Scientist: The surface this antibody Fv covers includes an acidic helix and loop, along with a neighbouring, largely polar stretch near the N-terminus. It belongs to a gamma-glutamylcyclotransferase family protein.

The target is: MHHVFVYGTLRKEQTNAHYMQSAICIADKAWTYGKLFDTNEGYPAMTYSSEEKVYGEVYEVNDDILSKLDELEEYTGNAETDLYDRITQTVYVADREIEAYVYLAQDKNMLKKVIISGDWLKYQQGK

The starting Fv is: VH: EVQLVESGGGLVQPGGSLRLSCAASGFTRQGGFYSWVRQAPGKGPEWVANIIAGGSFTHYVDSVKGRFTISRDNAKNSLYLQMNSLRAEDTAVYYCARGKGPSSVFAYWGQGTLVTVSS VL: DIQMTQSPSSLSASVGDRVTVTCRASEFINNFVNWYQQKPGKAPKVLIYAVDNLASGVPSRFSGSGSGTDFTLTISSLQPEDFATYYCQQYFFGTITFGQGTKLEIK

Colleague: Nobody has measured binding here; every structure and outcome comes from a predictive model. Numbering is sequential along each chain. I call antibody residues heavy or light, and all others belong to the target.

Scientist: What happens with heavy I52N and heavy G101P together?

Colleague: Heavy I52, in CDR-H2, rests against target Y19, E71 and L72, while the backbone of heavy G101, in CDR-H3, hydrogen bonds to E74. The pair is predicted to diminish binding sharply. No reliable binding arrangement emerges. Asparagine may sacrifice nonpolar packing, and proline restricts the backbone and removes its amide hydrogen, but I cannot separate their effects.

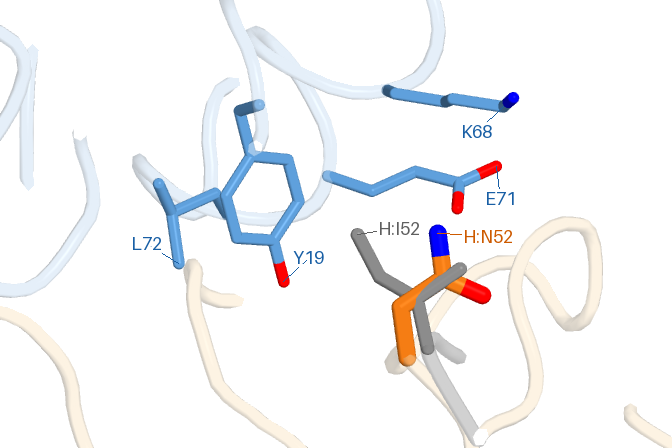
Heavy I52N is overlaid on the earlier pose near Y19, E71 and L72, with the old side chain gray, the new one orange and target residues blue. Throughout, dashed lines are the polar contacts of just the one model drawn; only those that persist from model to model count as bonds in the text.

Scientist: And light N31F?

Colleague: This CDR-L1 asparagine hydrogen bonds to the backbone of target Q124. Replacing it is expected to hurt. The antibody's placement becomes uncertain, possibly because phenylalanine's side chain cannot make that bond.

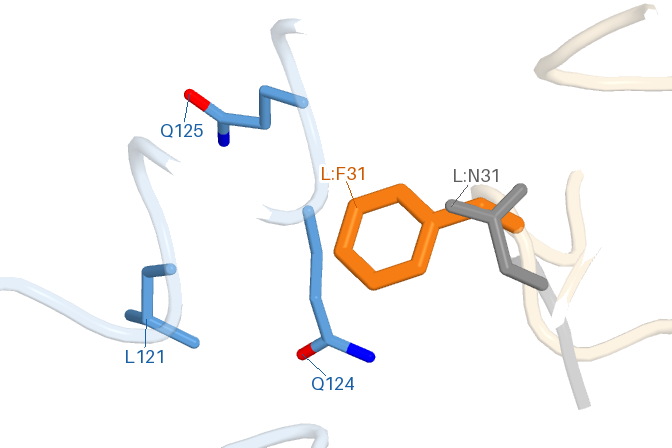
Light N31F is shown beside target L121, Q124 and Q125.

Scientist: How about heavy R29L with heavy G101I?

Colleague: Heavy R29, in CDR-H1, forms a salt bridge with target E74 and lies along T81, D82 and L83. Heavy G101 also bonds to E74. This design is predicted to bind far worse, and its contacts cannot be trusted. Losing a positive charge beside an acidic loop could matter, as could crowding from isoleucine.

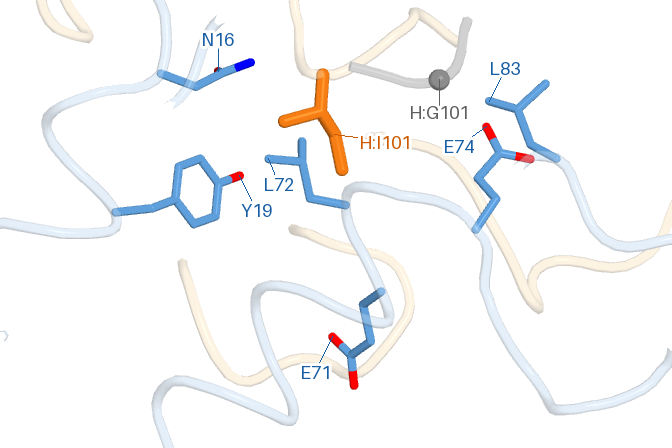
Heavy G101I is overlaid on the earlier pose near target L72, E74 and L83.

Scientist: What does heavy G31Q do?

Colleague: That glycine only grazes target E71 and E74. The swap is expected to hurt badly, leaving no dependable model of the complex. So little contact does not explain the loss; perhaps CDR-H1 needs glycine's small size or backbone freedom here.

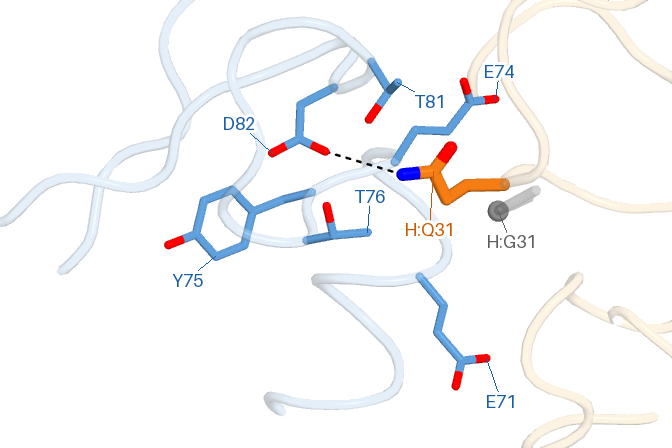
Heavy G31Q appears with target E71, E74 and Y75.

Scientist: What about light F32S, still on the starting sequence?

Colleague: The phenylalanine, in CDR-L1, leans on target Q14 and T15. Serine is predicted to boost binding, making this the best design so far. It only brushes T15, and some heavy chain contacts disappear, including a backbone bond from heavy G32 to E71. The contacts offer no explanation, though a bulky ring may fit this polar loop poorly.

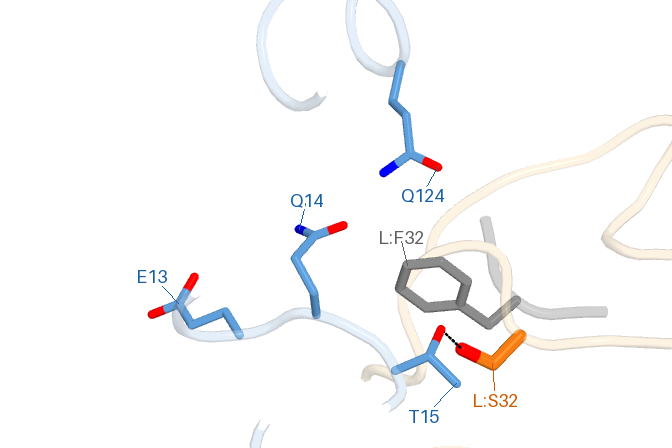
Light F32S is shown with target E13, Q14, T15 and Q124.

Scientist: Carrying that serine forward, how does light Y91L fare?

Colleague: Light Y91, in CDR-L3, sits against target T15. Predicted binding is essentially unchanged, so tyrosine stays. Leucine also meets T15, suggesting that nonpolar bulk matters more here than the ring or its hydroxyl.

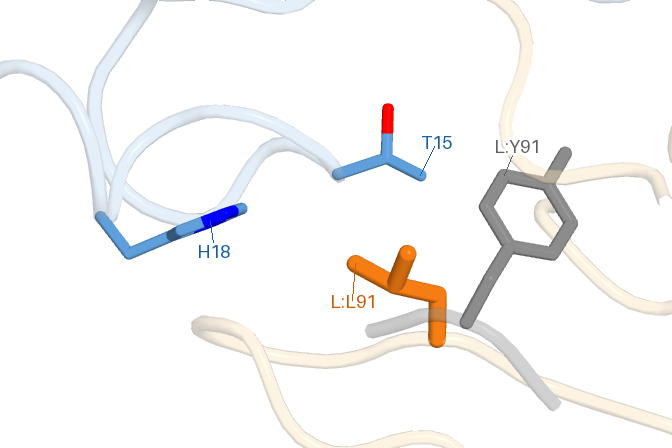
Light Y91L appears beside target T15 and H18.

Scientist: And heavy P102R with light F92G?

Colleague: Heavy P102 nestles against target Y43 and L83, and its backbone bonds to N16. Light F92 skims E13 and T15. Together the swaps are predicted to diminish binding greatly, with no convincing fit to inspect. A long, charged arginine probably suits that nonpolar patch poorly, and glycine might loosen CDR-L3; either could be responsible.

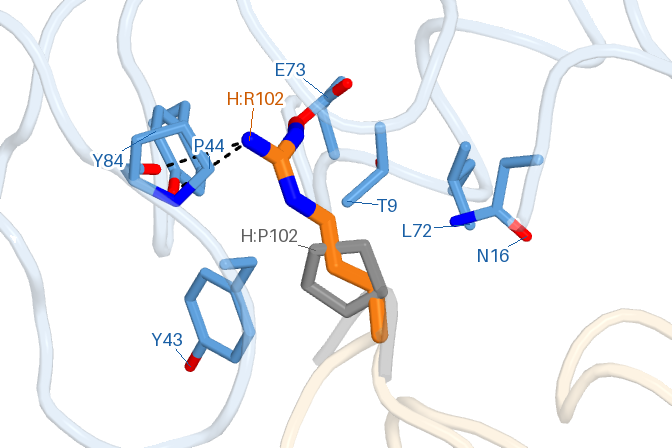
Heavy P102R is drawn among target N16, Y43, L72 and Y84.

Scientist: What comes of heavy I52M plus heavy A53R?

Colleague: Heavy I52 now touches target E71, while heavy A53 has no lasting contact. The combination is expected to help, and both swaps join the best design so far. Methionine keeps the E71 contact, and heavy R53 bonds to E71 through its backbone. Heavy F57 also reaches S67, and light F92 settles on T15, although heavy R29 loses a salt bridge to D107. CDR-H2 may sit more snugly, but I cannot credit either swap, or arginine's charge, alone.

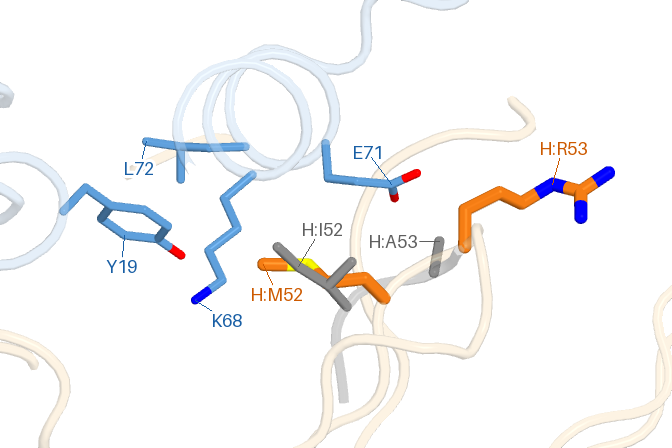
Heavy I52M and A53R are shown with target Y19, K68, E71 and L72.

Scientist: From there, what about light S32N with light V51A?

Colleague: Light S32 now hydrogen bonds to target T15; light V51, in CDR-L2, has no regular target partner. The result is predicted to bind much worse. Asparagine keeps the T15 bond, but light N30 loses its bond to E13, light D52 its salt bridge to K127, and heavy K100 its packing against E41. Either swap might shift the surrounding loops.

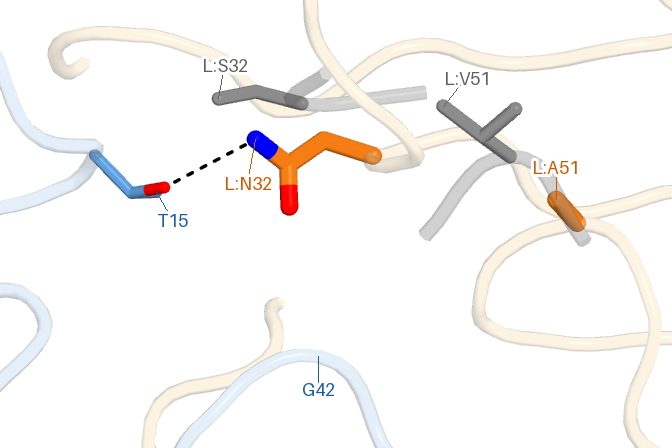
Light S32N and V51A appear with target T15 and G42.

Scientist: How does light Y91D compare?

Colleague: The tyrosine still rests on target T15. Aspartate is predicted to diminish binding. It hardly reaches T15, and light F92 loses its packing there too. Since leucine is tolerated, I infer that this position prefers a sizeable, largely nonpolar side chain to a short, charged one.

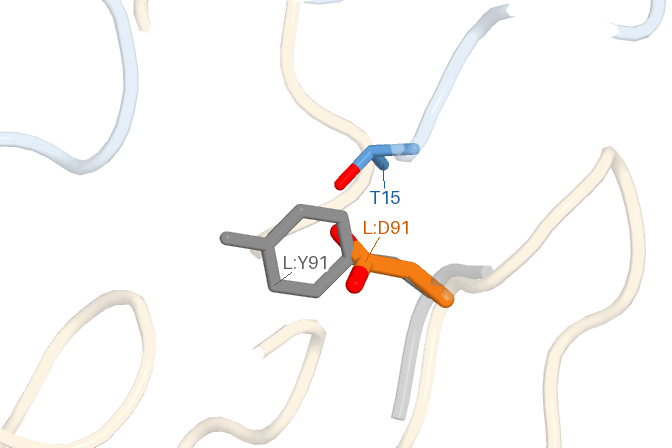
Light Y91D is shown beside target T15.

Scientist: And heavy G101V with light F92L?

Colleague: Heavy G101 has its backbone bond to target E74, and light F92 lies against T15. These swaps are expected to hurt severely. Valine touches L72 without the E74 bond, leucine only grazes Q14 and T15, and heavy R53 and F57 lose contacts with the acidic helix. Bulk in CDR-H3 may displace the heavy chain, though leucine may contribute to the loss.

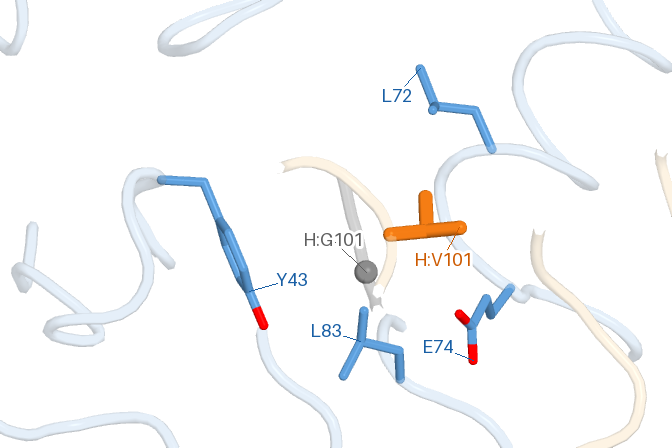
Heavy G101V is drawn with target Y43, L72, E74 and L83.

Scientist: What about heavy G32A with light F93L?

Colleague: Heavy G32 scarcely meets target E74. Light F93 makes a backbone-to-backbone bond with T15 and covers A17, H18 and Q21. This design is predicted to bind better and becomes the best design so far. Alanine reaches L72, as does heavy F33, and heavy R29 regains D107. Leucine retains the T15 bond and the A17 and H18 contacts. An added methyl may improve packing around L72, but its share is not isolated.

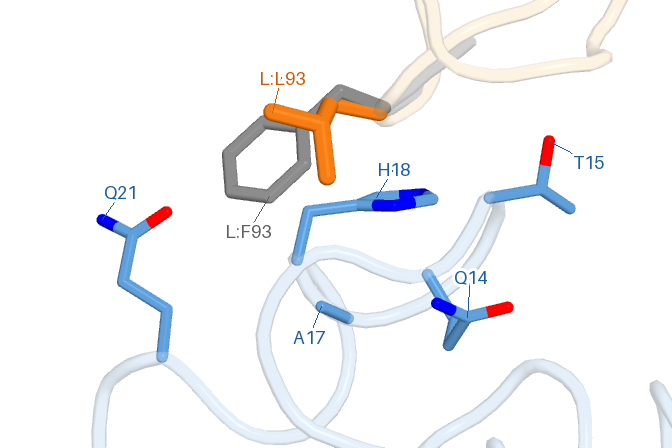
Light F93L appears with target T15, A17, H18 and Q21.

Scientist: With both kept, what does heavy G55V do?

Colleague: This CDR-H2 glycine makes no persistent target contact. The design is predicted to bind about as well, so glycine stays. Valine does not engage the target either, which probably explains the tolerance. Elsewhere, heavy R53 gains a salt bridge to E71 while some packing on Y19 and L72 goes.

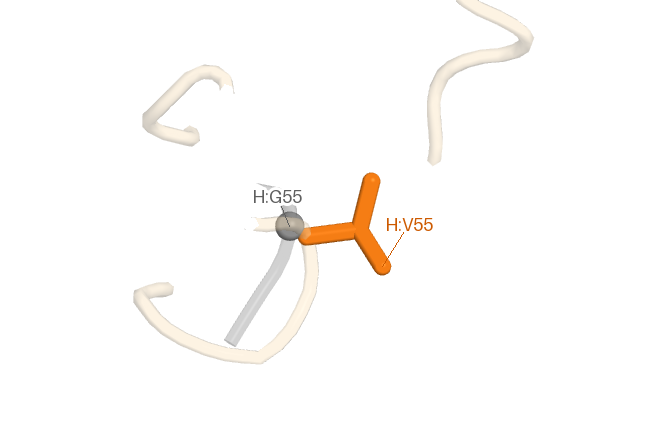
Heavy G55V is shown with no target residue near enough to draw.

Scientist: How about heavy G31S and heavy G101L?

Colleague: Both glycines now brush target E74, and heavy G101 also skims Y43 and L83. The pair is predicted to diminish binding steeply. Serine remains at the edge of E74. Leucine meets L72, while heavy A32 and F33 lose it and heavy R29 loses D107. Leucine may push CDR-H1 aside, although serine could also disturb that loop.

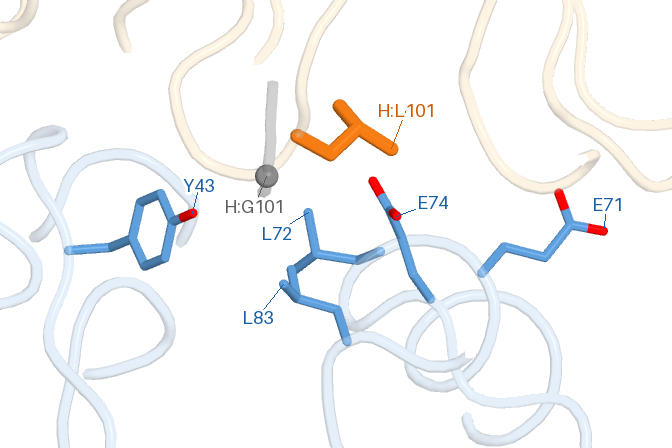
Heavy G101L is drawn among target Y43, L72, E74 and L83.

Scientist: And light F92L with light G94K?

Colleague: Light F92 lies across target E13 and T15, and the backbone of light G94 bonds to H18. This design is predicted to bind far worse. Leucine makes only glancing contact, lysine rests against H18 without that bond, and light S32 loses its T15 bond. Losing either the ring or glycine's flexibility could unseat CDR-L3.

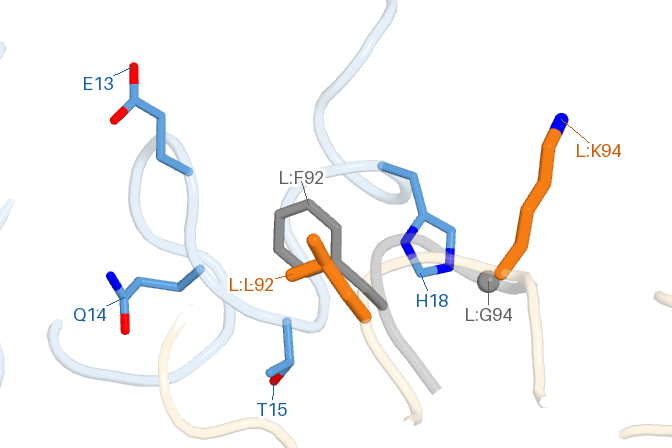
Light F92L and G94K appear with target E13, Q14, T15 and H18.

Scientist: What if heavy G55V accompanies light F92Y?

Colleague: Again, heavy G55 has no stable partner and light F92 covers target E13 and T15. The swaps are expected neither to help nor to hurt appreciably, and neither is kept. Valine stays unengaged. Tyrosine preserves the packing and bonds to the E13 backbone, while some heavy chain packing on E71 and L72 is lost. Either aromatic ring seems adequate.

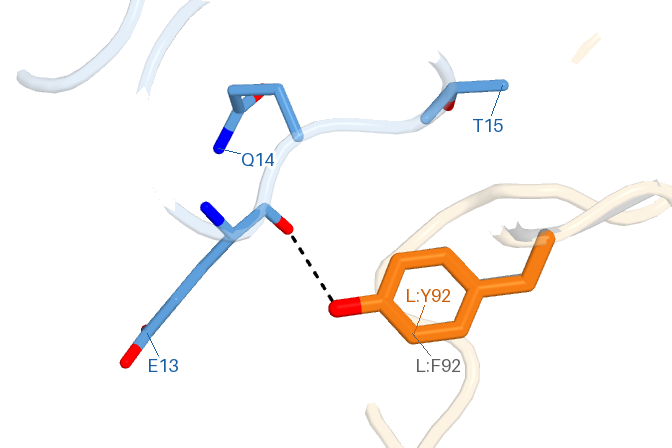
Light F92Y is shown beside target E13, Q14 and T15.

Scientist: How do heavy A32M and light L93M fare?

Colleague: Heavy A32 touches target L72; light L93 bonds to T15 and rests on A17 and H18. The methionines are expected to hurt. Heavy M32 reaches L72 and E74, while light M93 keeps the backbone bond and touches E13 and H18. Heavy F33 and M52 both lose L72, suggesting crowding there, though the light swap may also matter.

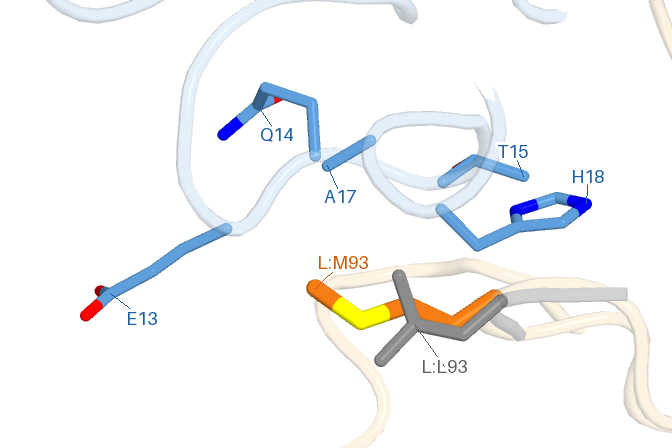
Light L93M appears with target E13, T15, A17 and H18.

Scientist: Which design is best overall?

Colleague: The one carrying heavy G32A, I52M and A53R with light F32S and F93L. It is predicted to bind far better than the start, with a confidently modelled interface.

Its sequence is: VH: EVQLVESGGGLVQPGGSLRLSCAASGFTRQGAFYSWVRQAPGKGPEWVANIMRGGSFTHYVDSVKGRFTISRDNAKNSLYLQMNSLRAEDTAVYYCARGKGPSSVFAYWGQGTLVTVSS VL: DIQMTQSPSSLSASVGDRVTVTCRASEFINNSVNWYQQKPGKAPKVLIYAVDNLASGVPSRFSGSGSGTDFTLTISSLQPEDFATYYCQQYFLGTITFGQGTKLEIK

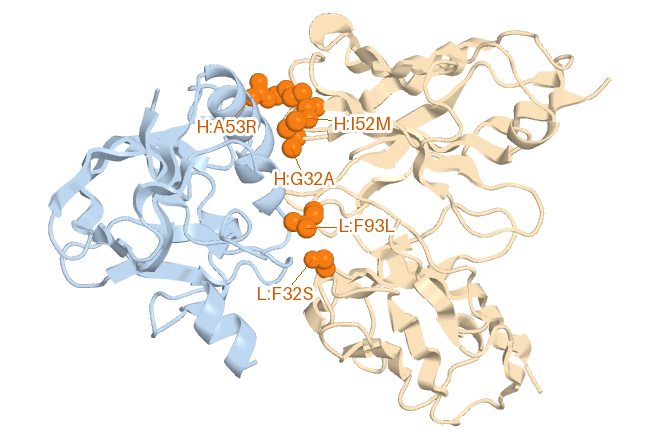
The final complex shows the target in pale blue and the antibody in pale orange, with changed side chains as orange spheres.

Scientist: So what does this target want from a binder?

Colleague: The predictions favor complementary charges: heavy R29 against target E74 and D107, heavy K100 against E41, and light D52 against K127. Around target L72 they favor closely fitted nonpolar residues, namely heavy A32, F33, M52 and P102, while the backbones of heavy R53 and G54 hold E71.

Along target E13 to H18, they favor a small serine at light 32, tyrosine or leucine at light 91, an aromatic ring at light 92, and leucine at light 93, with backbone bonds from light 93 and 94.

They argue against phenylalanine at light 31, aspartate at light 91 and glutamine at heavy 31. They also favor keeping glycine at heavy 101 and light 94 and avoiding bulk at heavy 32 and 102, although that evidence comes entirely from paired swaps.